# Side-chain replacements in a minibinder against the ribonuclease P protein

The target was the protein component of bacterial ribonuclease P.

Target sequence: MASPSDRRGRPFVSLRRGFDDVYRRGRRRRVGGVTGIVLEEAGEGPPRVGVVAGRRVGNAVRRNRAKRRLREAVARVPLVPGTTYVLVAAPEVVDAPFDRLVAWVRGAVGLEEQEA

Starting minibinder: PSRMEIALRKLEAALRQGDGEEFHRVLKEYLGIDLSEHGLEMEDLRELYQILRDHNERVRRRAAQ

Predicted complex (target, then binder):
Amino acid sequence: MASPSDRRGRPFVSLRRGFDDVYRRGRRRRVGGVTGIVLEEAGEGPPRVGVVAGRRVGNAVRRNRAKRRLREAVARVPLVPGTTYVLVAAPEVVDAPFDRLVAWVRGAVGLEEQEA
Amino acid sequence: PSRMEIALRKLEAALRQGDGEEFHRVLKEYLGIDLSEHGLEMEDLRELYQILRDHNERVRRRAAQ
């Protein structure tokens, strides 16, 4: 069957005007140590995920570890085709249990308990 | 040019000038994204810029016949 990242049914839908008005409040969501930003474009193609980690996470080694762990967690989360997500790590991402990290990512991209 | 394209031009200029405050201003004003609290460095902002640029290219590619 299709991979989890190949999902449809996004509860929040963009916009036409370049990610503008609808974008401001309902698109930025922090769950645990993950802040998620959704750049929607109703379309096709695989979803894309960018990850960033600022100085609050720690030194370069810890920031790179956080980014890697986020990318791994994202692979377990259903994402909407044609949509780009940006995930920003707080320090907790570095050491959180993996199942918890996946749960944070699900919430941050606008999912609480989306069927698989 | 789309709002995203205008934003991308301004974000790129901010990166060339090393102006993180301007980068965040453009993100918030044009895209509604506020990440100023995370302590992102210029390297992180550049990576974010590339993510946004990739997204815009996909949107443009899909709109083309």

All structures and binding outcomes here were computer predictions, and none was measured.

## Step 1. L35K and E41K

In the binder's loop, L35 rested on target I37 and V88, while E41 formed salt bridges with target R55 and R63. With lysine at both positions, the modelled interaction was about as strong, and the starting design remained the template, the best design so far. The binder shifted: K35 had no steady partner, and K41 lay against target R56. New hydrogen bonds from the loop to target R28, R30 and T35 may have offset the losses.

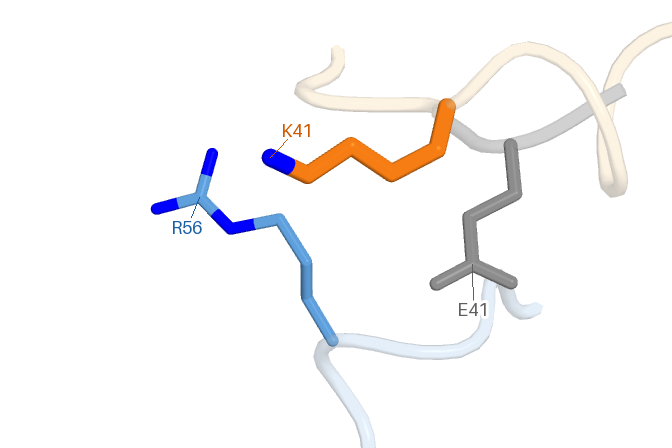
E41K beside target R56, with the old binder laid onto the new pose, the old side chain in gray, the new one in orange and target residues in blue. In every panel, a dashed line is a polar contact in that particular model; the text counts only contacts that most of the models share.

## Step 2. L40V and D44M

Binder L40, in the loop, touched target V52, and D44, in helix 3, paired with target K67. The replacements weakened the modelled interaction and were dropped. V40 still reached V52, and M44 met both V52 and K67, but a neutral methionine could not keep the salt bridge. Binder E41 also lost target R63. These lost charge pairs or the shorter valine could have been responsible.

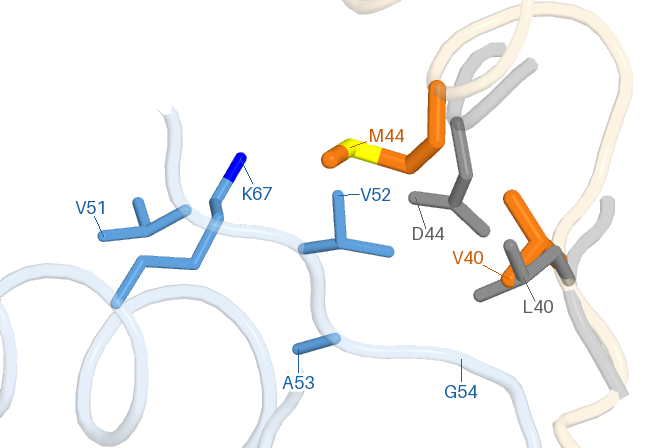
D44M and L40V near target V52, A53 and K67.

## Step 3. L40P, L52H and R58W

Binder L40 contacted target V52, and in helix 3, L52 contacted target L39. R58 lay against the like-charged target R48 and hydrogen-bonded to the P46 backbone. The modelled interaction got weaker, so the template stood. All three new side chains only grazed the target, and binder L35 lost its contact with target I37. Poorer hydrophobic packing was a plausible cause, though no single replacement could be blamed.

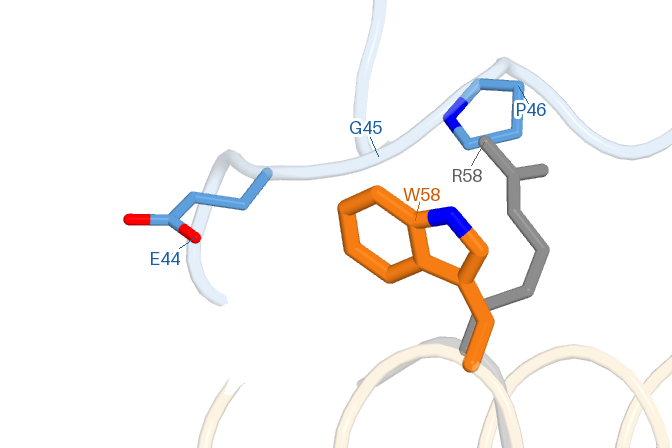
R58W near target E44, G45 and P46, with the old binder laid onto the new pose.

## Step 4. G32V and H55F

The binder's loop residue G32 only brushed target R24, whereas H55 in helix 3 touched target L39 and hydrogen-bonded to T84. Modelled strength hardly changed, and neither replacement was kept. V32 settled against R24, and F55 against target F19, L39, E40 and E41. The added packing may have been cancelled by loss of the hydrogen bond and of binder L52's contact with L39.

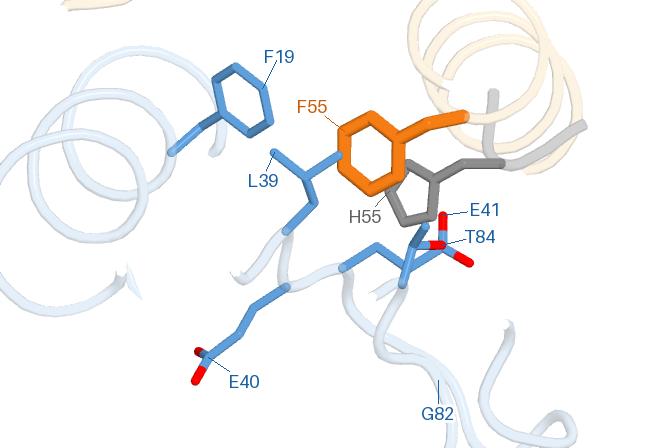
H55F among target F19, L39, E40, E41 and T84.

## Step 5. E41G, E47T and H55F

Binder E41 formed salt bridges with target R55 and R63, E47 in helix 3 formed one with R71, and H55 contacted L39 and T84. This variant's modelled interaction was far weaker, and it was discarded. It could not be placed reliably on the target. Since H55F had been tolerated in step 4, removing both acids at once was a possible cause, but the replacements were not separated.

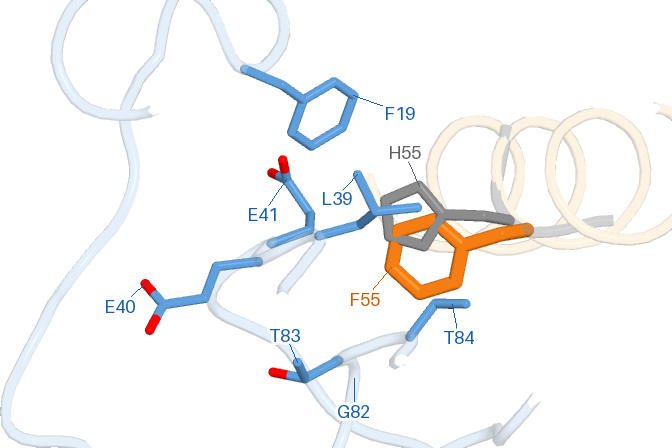
H55F near target F19, L39 and T84, with the variant laid onto the earlier design's pose.

## Step 6. L40M, E47F and R58E

In the template, L40 touched target V52, E47 paired with target R71, and R58 sat close to target R48. Together the replacements left the modelled interaction essentially level, and the template was retained. M40 reached V52 and V88, F47 covered G50 and V52, and E58 turned a like-charge encounter with R48 into a salt bridge. These gains were perhaps balanced by the loss of salt bridges to target R63, K67 and R71.

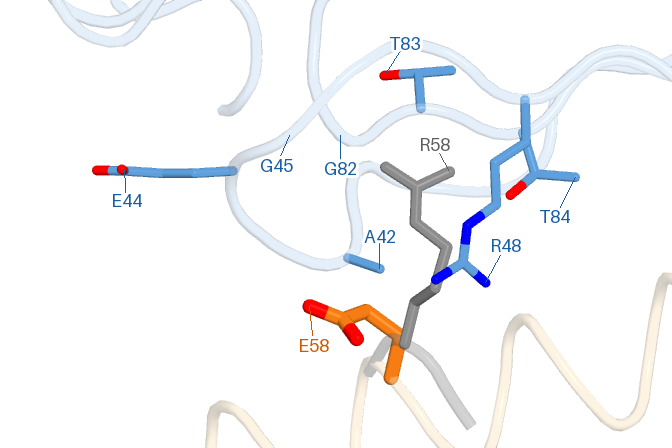
R58E near target A42, E44 and R48.

## Step 7. L52D

Binder L52 made a leucine-to-leucine contact with target L39. With aspartate there, the modelled interaction weakened sharply, and the replacement was rejected. No dependable binding position emerged. The likely reason was the cost of pressing a short, charged side chain against a nonpolar one, where it would shed water without gaining a polar partner.

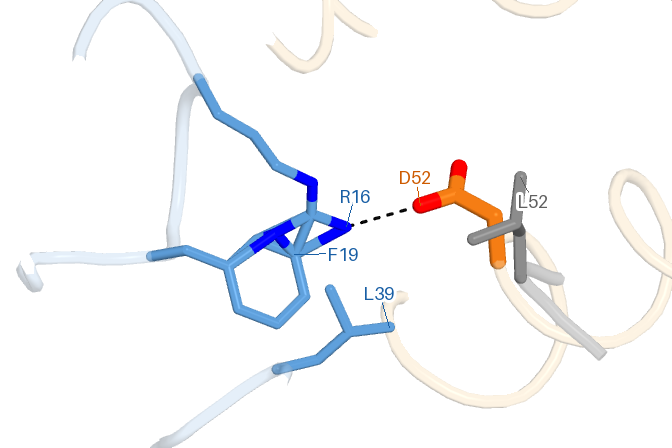
L52D with target R16, F19 and L39.

## Step 8. L35M and L40Q

Both of these binder loop leucines lay on the target's strands, L35 against I37 and V88, and L40 against V52. The modelled interaction became much weaker, leaving the template in place. The placement of the variant was too uncertain to assign contacts. Polar glutamine seemed a poor match for V52, although the more flexible methionine might also have contributed.

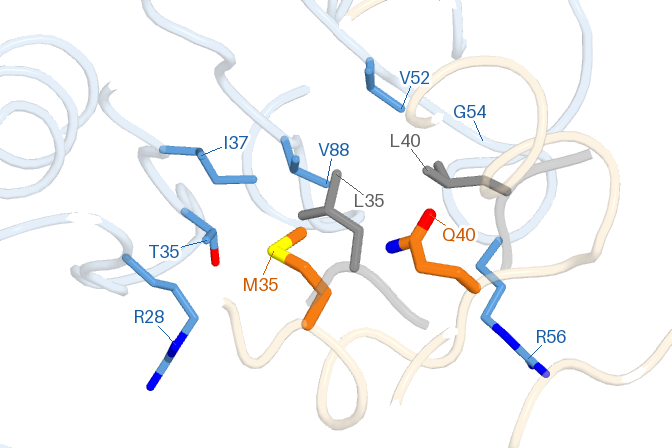
L35M and L40Q near target I37, V52 and V88.

## Step 9. E41R

Binder E41 lay along target R55 and formed salt bridges with it and R63. Reversing the charge made no clear difference to the modelled interaction, and it was not adopted. R41 still lay along R55, despite the nearby positive charge of R63, while binder D44 and I51 gained contacts with target V52 and V86. This suggested that an acid at position 41 was dispensable.

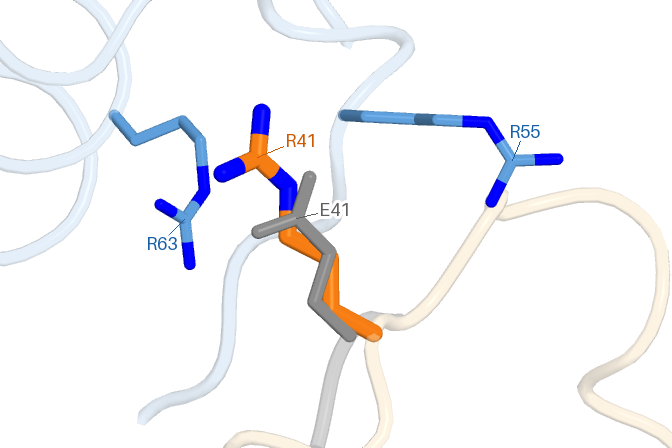
E41R beside target R55 and R63.

## Step 10. M4F and L11M

M4 and L11 belonged to the binder's helix 1, and neither touched the target consistently. The modelled interaction got stronger, and this variant became the template. F4 and M11 also lacked steady target contacts, and the salt bridges from binder E41 to target R63 and from D44 to K67 disappeared. The contacts did not explain the gain, which may have come from the binder's own packing.

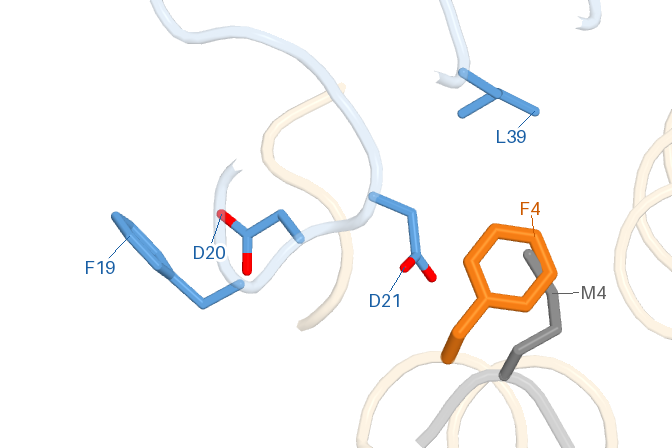
M4F with target F19, D20, D21 and L39.

## Step 11. L35F and E41A

In the new template, L35 still met target I37 and V88, and E41 retained its salt bridge with target R55. A weaker modelled interaction followed, and the pair was set aside. F35 kept the leucine's partners and added target T35, while A41 touched R55 without a salt bridge. Either the bulkier ring or the shortened side chain could have been at fault.

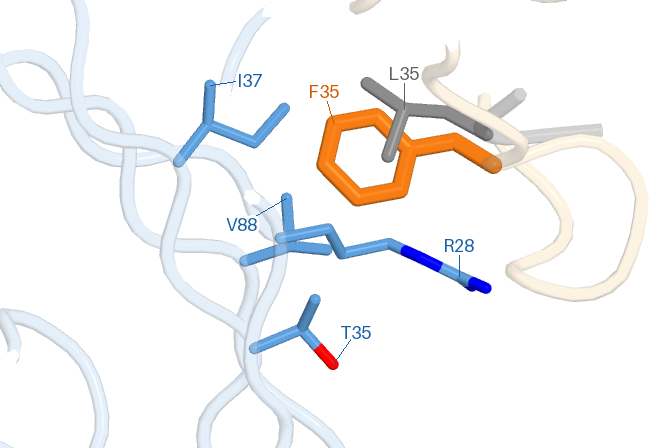
L35F near target T35, I37 and V88.

## Step 12. L40Q and V59A

Binder L40 rested on target V52, while V59 in helix 3 had no steady partner in this template. The modelled interaction lost strength, so neither replacement was carried forward. Q40 left V52 and only skimmed target R55. A59 reached target A42, and binder H38 gained a backbone hydrogen bond to R55. As in step 8, the result was consistent with V52 favoring a nonpolar neighbor.

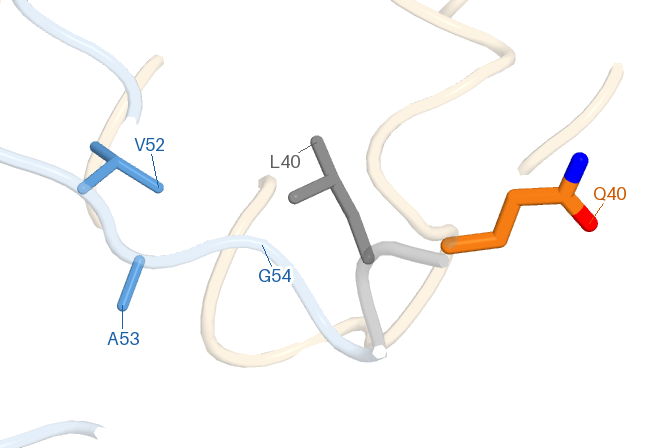
L40Q near target V52, A53 and G54.

## Step 13. L52F

Binder L52 sat against target L39. Phenylalanine strengthened the modelled interaction and was carried into the template. F52 kept the L39 contact, and neighboring binder I51 gained one with target V86. A larger nonpolar side chain probably filled this site better, a reading that also fitted the losses with the more polar histidine and aspartate.

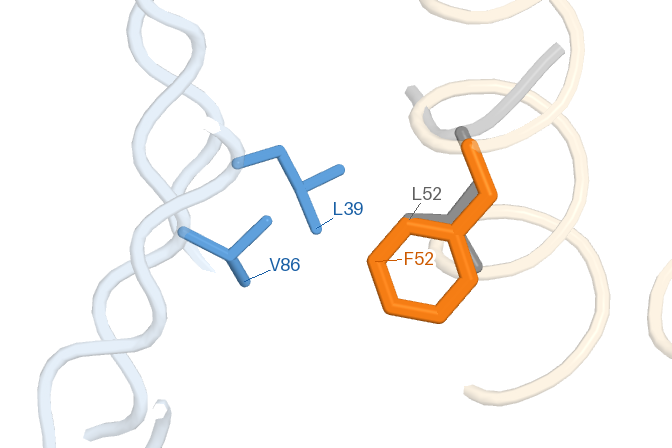
L52F beside target L39 and V86.

## Step 14. E41L, E43H and E47F

Binder E41 paired with target R55. In helix 3, E43 had no steady contact, and E47 now only grazed target V51 and K67. The modelled interaction grew stronger, and all three replacements entered the template. L41 lay along R55, F47 covered target G50 and V52, and H43 remained unengaged, while binder H55 lost target T84. A ring could plausibly use the room left by G50's lack of a side chain, but E47F was never tested alone.

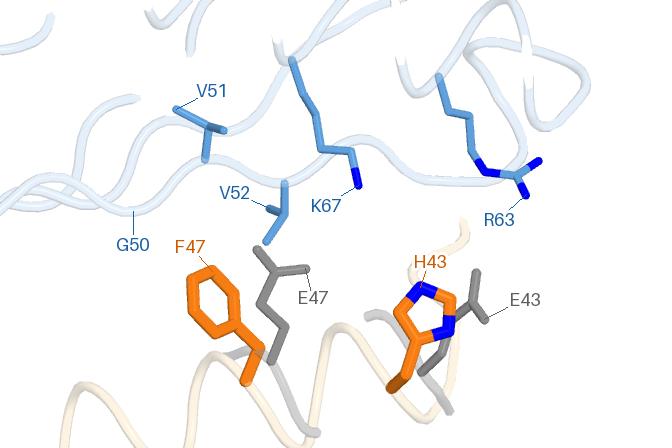
E47F and E43H near target G50, V52, R63 and K67.

## Step 15. G39E, L41G and R58S

Binder G39 made a backbone hydrogen bond to target R55, and L41 lay against the same arginine. R58 touched target R48 and hydrogen-bonded to T84. The modelled interaction held roughly steady, and the template stayed. In a shifted pose, E39 kept the backbone bond and contacted R55 and R56, perhaps compensating for G41, which scarcely reached R55. S58 hydrogen-bonded to the backbone of target E44.

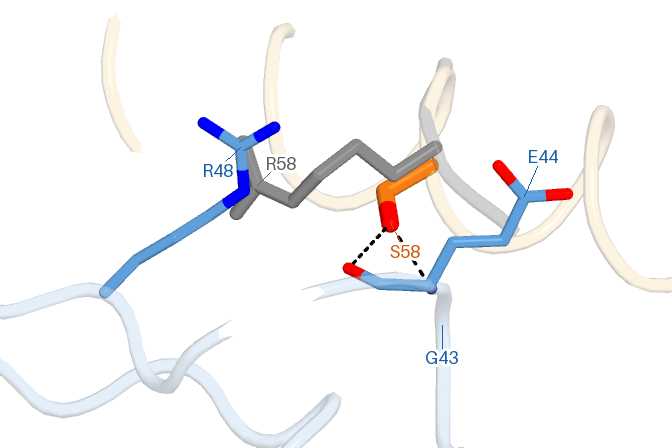
R58S near target G43, E44 and R48, with the old binder laid onto the new pose.

## Step 16. L35F

Binder L35 contacted target I37 and V88. Phenylalanine, this time on its own, gave a weaker modelled interaction and was not kept. F35 touched the same residues, but binder L48 lost its contact with target V86. The ring may have been too bulky for the surrounding packing, which could also account for step 11.

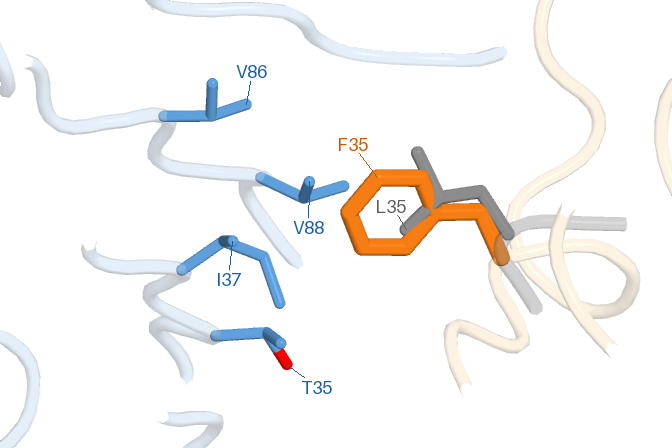
L35F near target I37, V86 and V88.

## Step 17. V59L

In this template, V59 touched target F19. Leucine left the modelled interaction about the same, so valine was retained. L59 contacted target E41 instead, and binder E37 lost a salt bridge with target R30. The position appeared to accept either branched side chain.

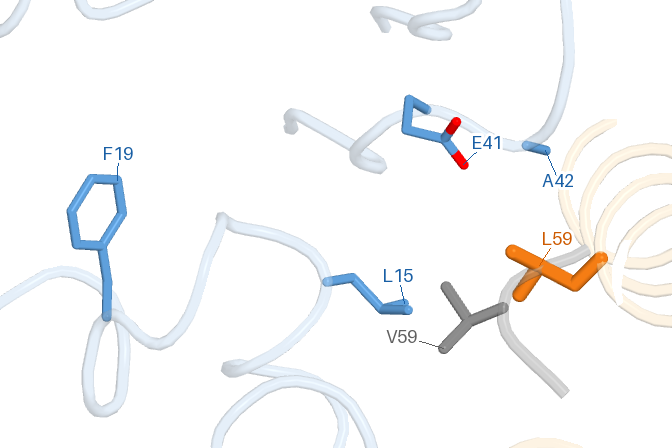
V59L near target F19, E41 and A42.

## The final design and the target's preferences

The best design came from step 14 and carried M4F, L11M, E41L, E43H, E47F and L52F. Its modelled interaction was far stronger than that of the starting design, and its interface was predicted with confidence.

Final minibinder: PSRFEIALRKMEAALRQGDGEEFHRVLKEYLGIDLSEHGLLMHDLRFLYQIFRDHNERVRRRAAQ

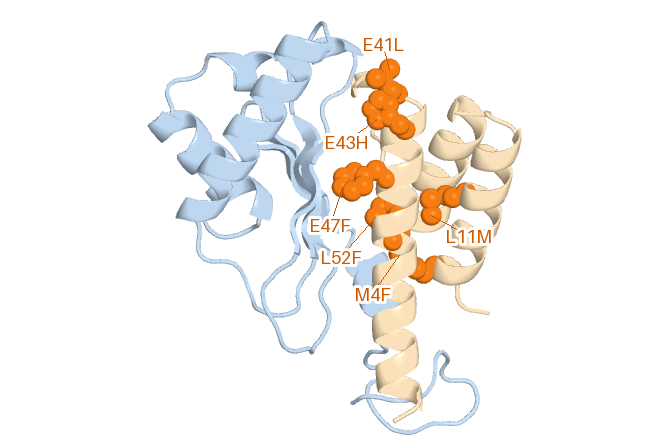
The whole final complex, with the target in pale blue, the binder in pale orange and side chains that differ from the start as orange spheres.

The predictions favored nonpolar cover for the target's strands. From the binder's loop, I33 and L35 met target I37, and L40 met V52. From helix 3, F47 covered target G50 and V52, L48 and I51 met V86, and F52 met L39. Backbone hydrogen bonds from binder H38 and G39 tied the loop to target R55 and R56, and binder E37 paired with target R30.

Among binder positions, 52 favored phenylalanine, 35 favored leucine over phenylalanine, and 40 appeared to suit leucine or methionine. Phenylalanine at 47 and leucine at 41 were favored only as part of a group. Although the target was rich in arginine, position 41 did not need an acid, and position 58 tolerated glutamate or serine in combination with other replacements. The predictions argued most clearly against aspartate at 52 and phenylalanine at 35, and less directly against histidine at 52 and glutamine, proline or valine at 40.